User: The target is a bacterial WGR domain-containing protein, and the binder is an 87-residue minibinder.
Target sequence: MIPVFSAHLEACDPAQNRWRSYRVEAGRDLFGTWVVAITFGRIGATRGRTVTYIAGDELGAQRLARACLQRRASAPRRIGVPYVTRELIDPEGWL
Starting binder sequence, the first parent sequence: GKEEVAKVLVKQVKKVEKDASGKTIKKAAKALKKVGGDNKKVAAYADKLKKSPGSAKAAANLLYNAIFLEYGVDEDDIQDIFDKLDQ

Co-folded model of the target and the binder:
């Protein structure tokens, strides 16, 4: 997949031993299908996990990517540390 | 509630990631169907899973899709479960 939207977030608090990475990538796969891929895990682990969601079309991918990122805004309440954006590639203005 | 569903399904993901045999896949599909009850979308995920998705990653992906899209279980909730299960 060559993503048209990409966001990489981290939630790090050494005092809580919290070291999380969260990446949202959206675009068309090799078959032309709109997908949203979420890569998440502990920073420093050998490999995180990637989940790919079928989005149907560009608008579906946009909505799903936004929803995934909007859920990260509650991280201080849910996991005790905010996510901080490290990289955002958003040429189409999805956010 | 959704936490119990998530725990059941994440344990199946871990098993599928380790061994994507037909038996493991069938067990994962049964677990998914059981927690889904009458939910047609969950049943569709279970049916796709039973049809041999071709890899451990593809099978895990179907389970993740059910967890996130149908139960709203967040990736941070899933990571909390993995942290407890791994060590």
């Amino acid at each position: 997949m060559i993503p048209v939207f990409s966001a990489h977030l981290e939630a790090c608090d050494p005092a809580q031993n919290r070291w999380r990475s969260y990446r949202v990538e959206a675009g068309r796969d090799l078959f032309g299908t709109w997908v949203v891929a979420i890569t998440f895990g502990r920073i420093g682990a050998t490999r995180g996990r990637t989940v790919t969601y079928i989005a149907g079309d560009e608008l579906g991918a946009q909505r799903l990517a936004r929803a995934c990122l909007q859920r990260r805004a509650s991280a201080p309440r849910r996991i005790g540390v905010p996510y901080v954006t490290r990289e955002l590639i958003d040429p189409e203005g999805w956010l | 509630g959704k936490e119990e569903v998530a725990k059941v399904l994440v344990k199946q993901v871990k098993k599928v990631e380790k061994d994507a045999s037909g038996k493991t896949i069938k067990k994962a599909a049964k677990a998914l169907k059981k927690v889904g009850g009458d939910n047609k979308k969950v049943a569709a995920y279970a049916d796709k899973l039973k049809k041999s998705p071709g890899s451990a990653k593809a099978a895990a992906n179907l389970l993740y899709n059910a967890i996130f899209l149908e139960y709203g279980v967040d990736e941070d909730d899933i990571q909390d479960i993995f942290d407890k299960l791994d060590q």
No one has measured binding here; every structure and every effect we discuss is the output of a structure prediction model. The first candidate carries E17->R on the binder's helix 1. How does it do?

Advisor: It is predicted to bind worse than the parent sequence, so E17 stays. In the parent, E17 forms a salt bridge with the target's R49. The mutation puts a positive side chain there instead, and R17 ends up close to another positive residue, the target's R47. Repulsion between like charges, in place of an attraction, is the likely reason.

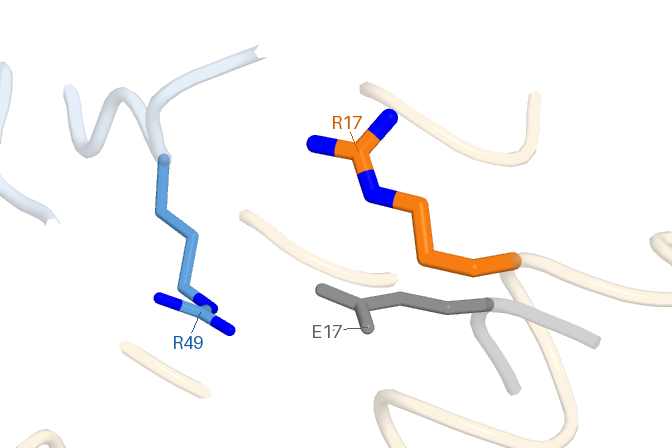
E17->R on the binder, with the target's R49; the old side chain is gray, the new one orange and the target blue. These views use one predicted model apiece and draw its polar contacts as dashes; the text counts only contacts that most of the models share.

User: Next is Y64->D/F68->R, both on helix 4. What happens to the pair?

Advisor: This candidate is expected to be a much weaker binder, and the parent sequence is kept. Before the change, Y64 lies against the target's F40 and V51 and hydrogen-bonds to R49, while F68 rests on Y53 and R71. D64 keeps only slight contact with R49 and V51. R68 does reach V51 and Y53, with a hydrogen bond to Y53, but N61 loses its hydrogen bond to the backbone of T52, and N65 and E75 lose contacts with Y53. A small, charged aspartate probably can't replace an aromatic ring against F40 and V51, though the two mutations can't be judged separately.

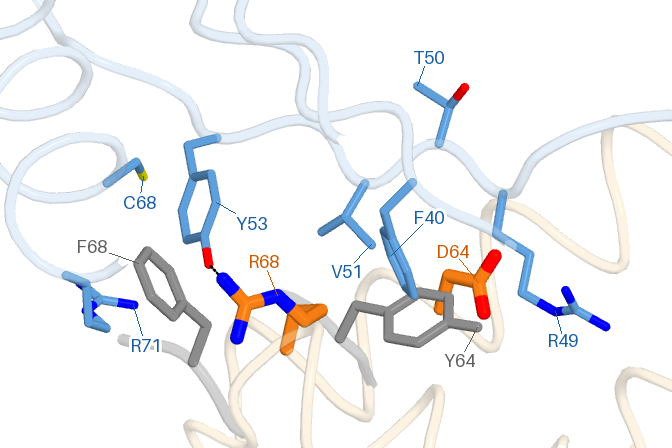
Y64->D/F68->R on the binder, with F40, R49, V51, Y53 and R71 among the target residues shown.

User: What about four at once: E17->R/N61->E/Y64->R/D76->F?

Advisor: Binding is predicted to be badly impaired, so none of the four is carried forward. The model can't place this candidate reliably on the target, which leaves no new contacts to interpret. What is at stake is clear from the parent: E17's salt bridge with R49, N61's hydrogen bond to the T52 backbone, Y64's contacts with F40 and V51, and D76's salt bridges with R20, R72 and R78. Three of the four mutations remove a negative charge or add a positive one facing target arginines, a plausible cause of the loss. The blame can't be divided among them.

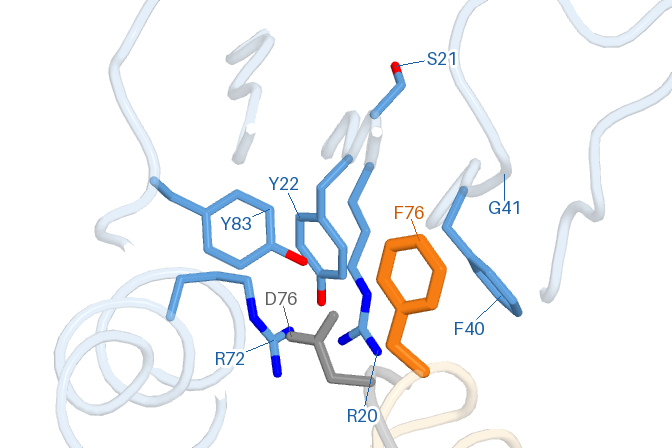
D76->F on the binder, with R20, R72 and Y83 among the target residues shown.

User: And N61->Y/F68->Q, again on helix 4?

Advisor: Here too the candidate is expected to be a far weaker binder, and the parent sequence stands. N61 starts with a hydrogen bond to the backbone of the target's T52; Y61 has only marginal contact with that residue. Q68 gains a hydrogen bond to Y53 but gives up F68's broader contact with Y53 and R71. Neighboring N65 also loses its hold on T52 and Y53. A bulky tyrosine may fit poorly where a compact amide sat, but the pair was tested together, so that remains a guess.

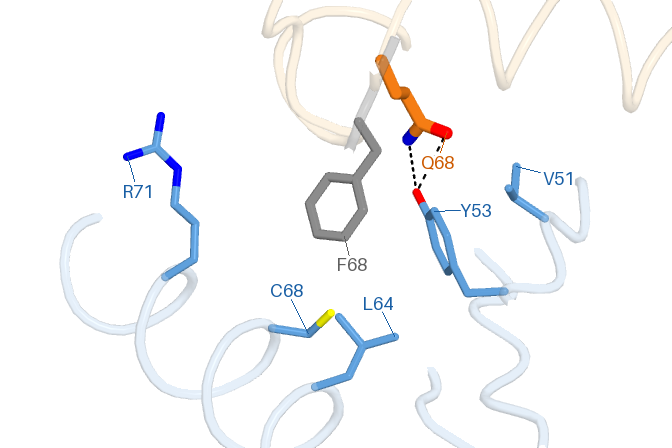
F68->Q on the binder, with V51, Y53 and R71 among the target residues shown.

User: Now a single mutation, N65->Q. The side chain keeps its amide and grows by one carbon. Does that matter?

Advisor: Yes, it is predicted to improve binding, and N65->Q becomes part of the parent sequence. Q65 does the same jobs as N65: a hydrogen bond to the backbone of the target's T52 and contact with Y53. Around it, F68 shifts from Y53 to F40, and E75 loses its hydrogen bonds to Y22 and Y53. The listed contacts therefore don't explain the gain. They show only that the longer amide preserves the important interactions.

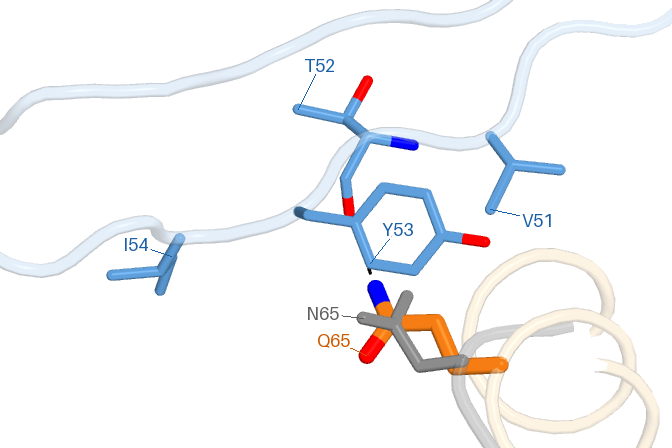
N65->Q on the binder, with V51, T52 and Y53 among the target residues shown.

User: On that new parent, try K26->D/F68->A. K26 is on helix 2, away from the target, while F68 touches F40.

Advisor: The pair is predicted to bind better, and both mutations are kept. D26 is as far from the target as K26 was. A68 exchanges the contact with F40 for one with Y53. Meanwhile E75 regains its hydrogen bonds to Y22 and Y53 and also touches V51, although Y64 loses its hydrogen bond to R49. Trimming position 68 may leave more room for E75, but K26->D could also contribute, so the credit stays shared.

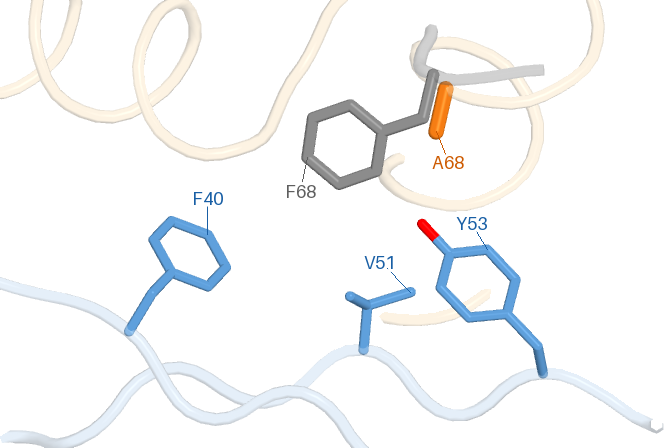
F68->A on the binder, with the target's F40, V51 and Y53.

User: Next, Q65->E/L69->Q/D77->Y/D83->T, spread over helices 4 and 5?

Advisor: Much worse, according to the prediction: the candidate loses its reliable placement on the target, and the parent sequence is unchanged. The four original residues all have work to do. Q65 bonds to the T52 backbone and touches Y53, L69 also rests on Y53, and D77 and D83 form salt bridges with R78 and R20. Losing two acids that face target arginines probably hurts, but no single mutation can be held responsible.

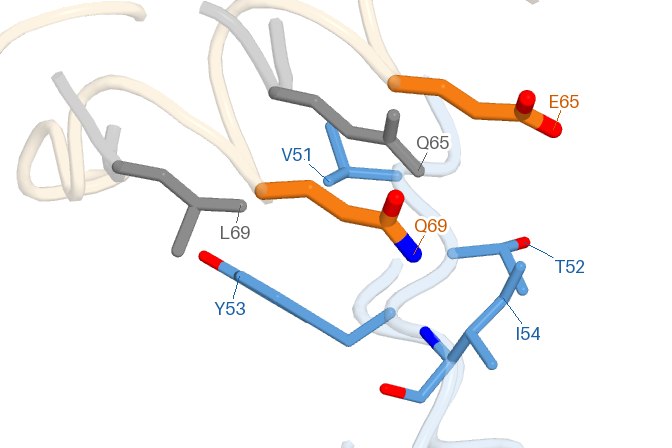
Q65->E and L69->Q on the binder, with V51, T52 and Y53 among the target residues shown.

User: What if the mutations avoid the interface altogether? D38->K/A44->K/A58->E/I67->M changes four positions with no lasting contact with the target.

Advisor: This candidate is expected to be a stronger binder, and all four mutations join the parent sequence. None of the new side chains contacts the target either. At the interface, the only listed changes are small losses: A68's contact with Y53 weakens and E75 gives up its hydrogen bond to Y53. The contacts don't account for the improvement, and nothing shows which of the four matters.

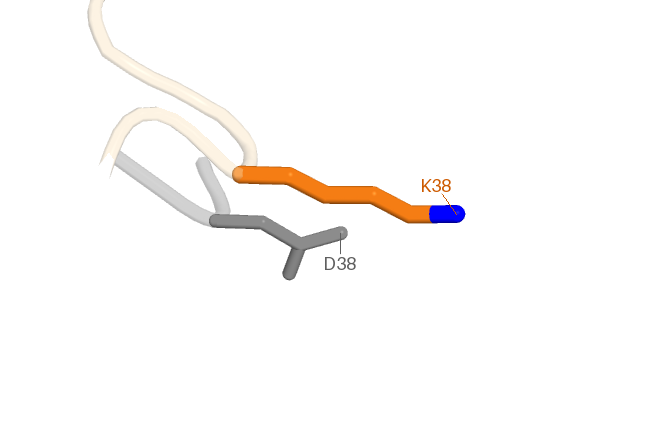
D38->K on the binder, with no target residue close enough to be shown.

User: Then Y45->K/A68->N. Y45 is on helix 3, away from the target, and A68 has only light contact with Y53. Does a polar side chain at 68 help?

Advisor: Predicted binding is essentially unchanged, so the mutations are not adopted. N68 does what one might hope, making a hydrogen bond to the target's Y53 and fuller contact with it. K45 remains clear of the target. The extra interaction at Y53 brings no visible benefit, perhaps because a hydrogen bond at the surface often replaces one with water. An effect of Y45->K could also be hidden in the total.

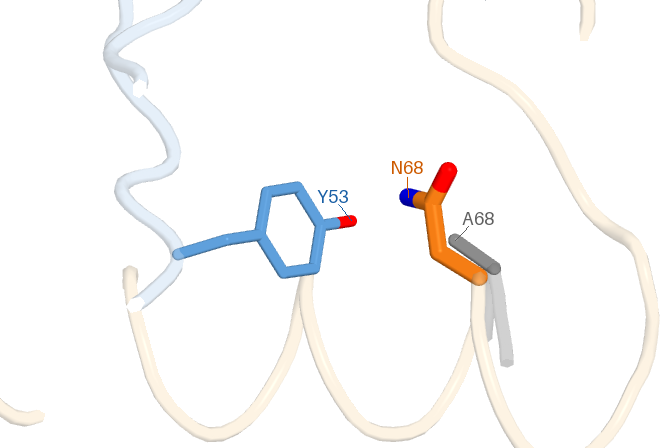
A68->N on the binder, with the target's Y53.

User: Helix 5 next: Q79->F/L85->A. Q79 touches the target's R20 and G41; L85 doesn't reach the target.

Advisor: It is predicted to bind far worse, and the parent sequence remains. F79 still touches R20 and G41 and even adds R42. N61, A68 and E75 also pick up contacts with T52 or Y53. Against that, Y64 loses T50, L69 loses Y53, and D74 loses its salt bridge with R78. A greasy ring may suit this arginine-rich patch less well than a polar amide, but L85->A might equally be the cause, and the contacts alone don't explain so large a drop.

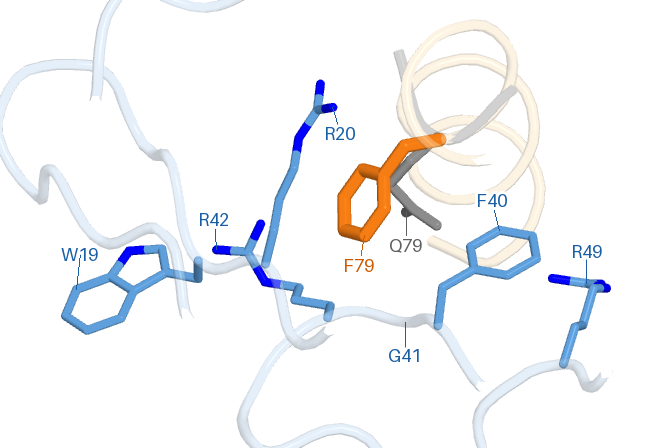
Q79->F on the binder, with R20, G41, R42 and R49 among the target residues shown.

User: Back to position 68, this time alone: A68->M?

Advisor: That mutation is predicted to impair binding, and A68 stays. M68 reaches the target's V51, which A68 does not. In the same model E75 loses its contact with V51 and Y64 loses T50, while D76 gains a salt bridge with R78. The long side chain may be displacing neighbors that already use this surface.

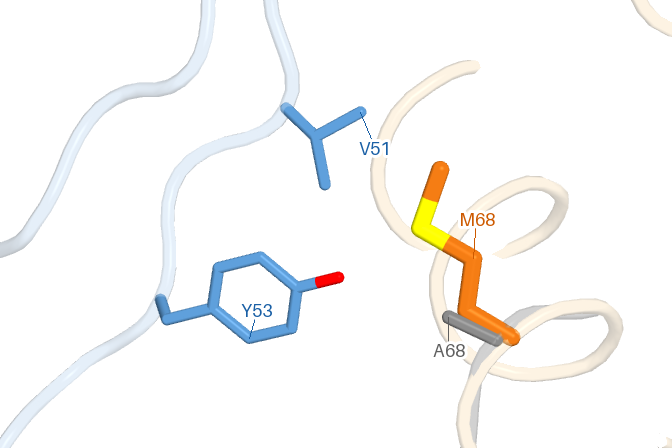
A68->M on the binder, with the target's V51 and Y53.

User: One helical turn further on, L69->Y. L69 sits against the target's Y53. Is an aromatic better?

Advisor: Neither better nor worse: predicted binding is about level, and L69 is retained. Y69 keeps the contact with Y53. A68 and E75 gain interactions with Y53 and D76 gains a salt bridge with R78, while Y64 loses contact with R49. Both side chains offer a sizeable nonpolar surface to Y53, which may be why they come out alike.

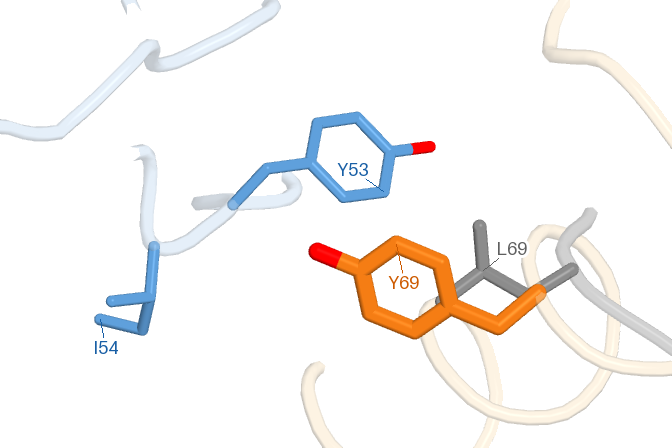
L69->Y on the binder, with the target's Y53 and I54.

User: What about A68->V/Q79->E? The second puts a negative charge among target arginines.

Advisor: Even so, the candidate is expected to be a weaker binder, and neither mutation is kept. E79 retains contact with R20 and G41 and forms a salt bridge with R49. But E17 loses its own salt bridge with R49, so one may simply replace the other. V68 has no more than light contact with Y53, Y64 loses T50, and D74 trades R71 for R78. The two mutations' shares can't be separated.

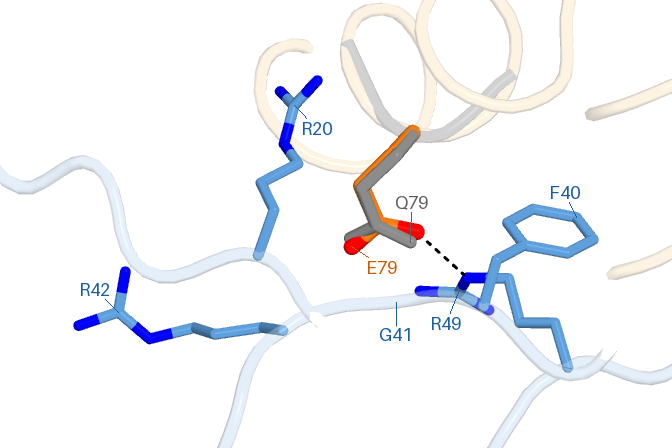
Q79->E on the binder, with R20, G41, R42 and R49 among the target residues shown.

User: And Y64->A/Q65->S/D74->Y/F82->A, which touches several contact residues together?

Advisor: The prediction is a much weaker binder, again with no dependable placement on the target, so the parent sequence holds. It removes Y64's contacts with F40, R49, T50 and V51, Q65's with T52 and Y53, D74's salt bridges with R72 and R78, and F82's contact with R49. Losing two aromatic side chains and an acid at once is a reasonable explanation, though it doesn't rank the four.

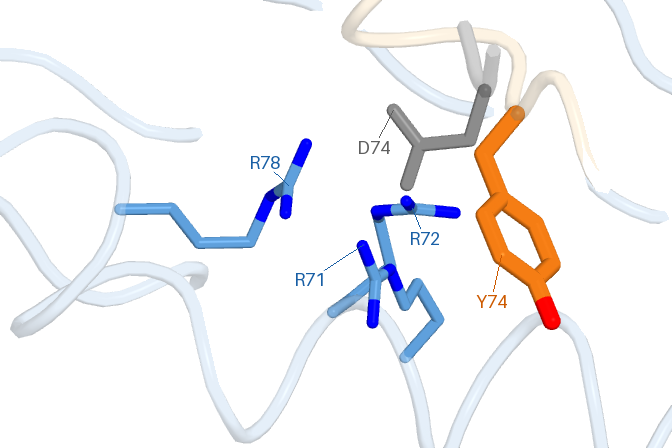
D74->Y on the binder, with the target's R71, R72 and R78.

User: Now E75->H. E75 hydrogen-bonds to Y22, touches I38, F40 and V51, and has a salt bridge with R72. Can histidine stand in?

Advisor: Apparently it can, since no real change in binding is predicted, but the mutation is not carried forward. H75 keeps the hydrogen bond to Y22 and the contacts with I38 and F40, and adds both a hydrogen bond and contact with Y53. It gives up V51 and the salt bridge with R72. Contact between its aromatic ring and the target's tyrosines may offset the lost charge.

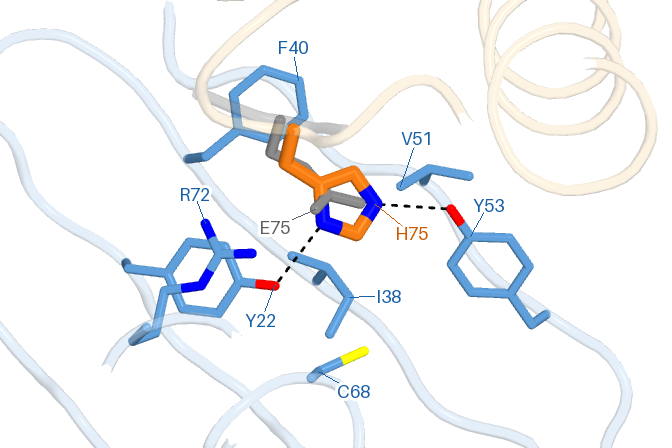
E75->H on the binder, with Y22, I38, F40, Y53 and R72 among the target residues shown.

User: Last, Y64->F, which removes only the hydroxyl. What does that do?

Advisor: Very little: the candidate is predicted to bind about as well as the parent sequence, and Y64 is kept. F64 still lies against the target's F40, R49 and V51, losing only T50, while D76 gains a salt bridge with R78. The ring, rather than the hydroxyl, seems to do most of the work here.

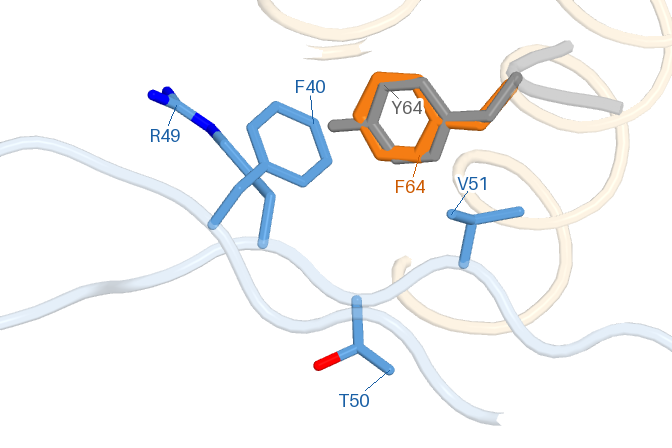
Y64->F on the binder, with the target's F40, R49, T50 and V51.

User: So which sequence comes out best?

Advisor: The parent sequence as it stood after D38->K/A44->K/A58->E/I67->M, which also carries N65->Q and K26->D/F68->A. It is predicted to bind far better than the starting sequence.
Final binder sequence: GKEEVAKVLVKQVKKVEKDASGKTIDKAAKALKKVGGKNKKVAKYADKLKKSPGSAKEAANLLYQAMALEYGVDEDDIQDIFDKLDQ

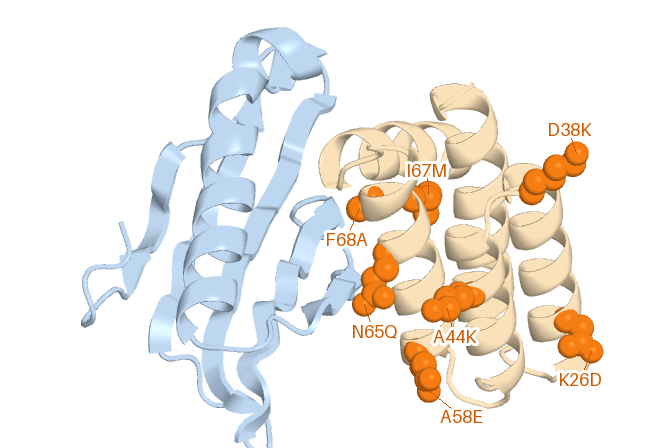
The whole final complex, with the target in pale blue, the binder in pale orange and the side chains that differ from the start as orange spheres.

User: What does this target want from a binder, then?

Advisor: The predictions favor acids facing its arginines. In the final model E17 pairs with R49, D74 with R72 and R78, D76 with R20 and R72, and D80 and D83 with R20. Reversing the charge at 17 is predicted to hurt on its own; losses at 74, 76 and 83 appear only within failed groups. Acid isn't needed everywhere: histidine serves at 75, and glutamate at 79 came with a weaker prediction, alongside A68->V.

Position 64 favors an aromatic ring against F40 and V51, with tyrosine and phenylalanine about equal. Position 65 favors glutamine, which holds the T52 backbone and touches Y53. N61 also holds that backbone, and both groups that replaced it did badly. Position 69 accepts leucine or tyrosine against Y53.

Position 68 favors something small: alanine is in the best sequence, asparagine looks neutral alongside Y45->K, and methionine is predicted to be worse. Avoid adding positive charge near the arginines, and be wary of a large nonpolar side chain at 79, where phenylalanine fared badly together with L85->A. Finally, a new contact is no guarantee of stronger predicted binding, and changes away from the interface can matter for reasons the contacts don't reveal.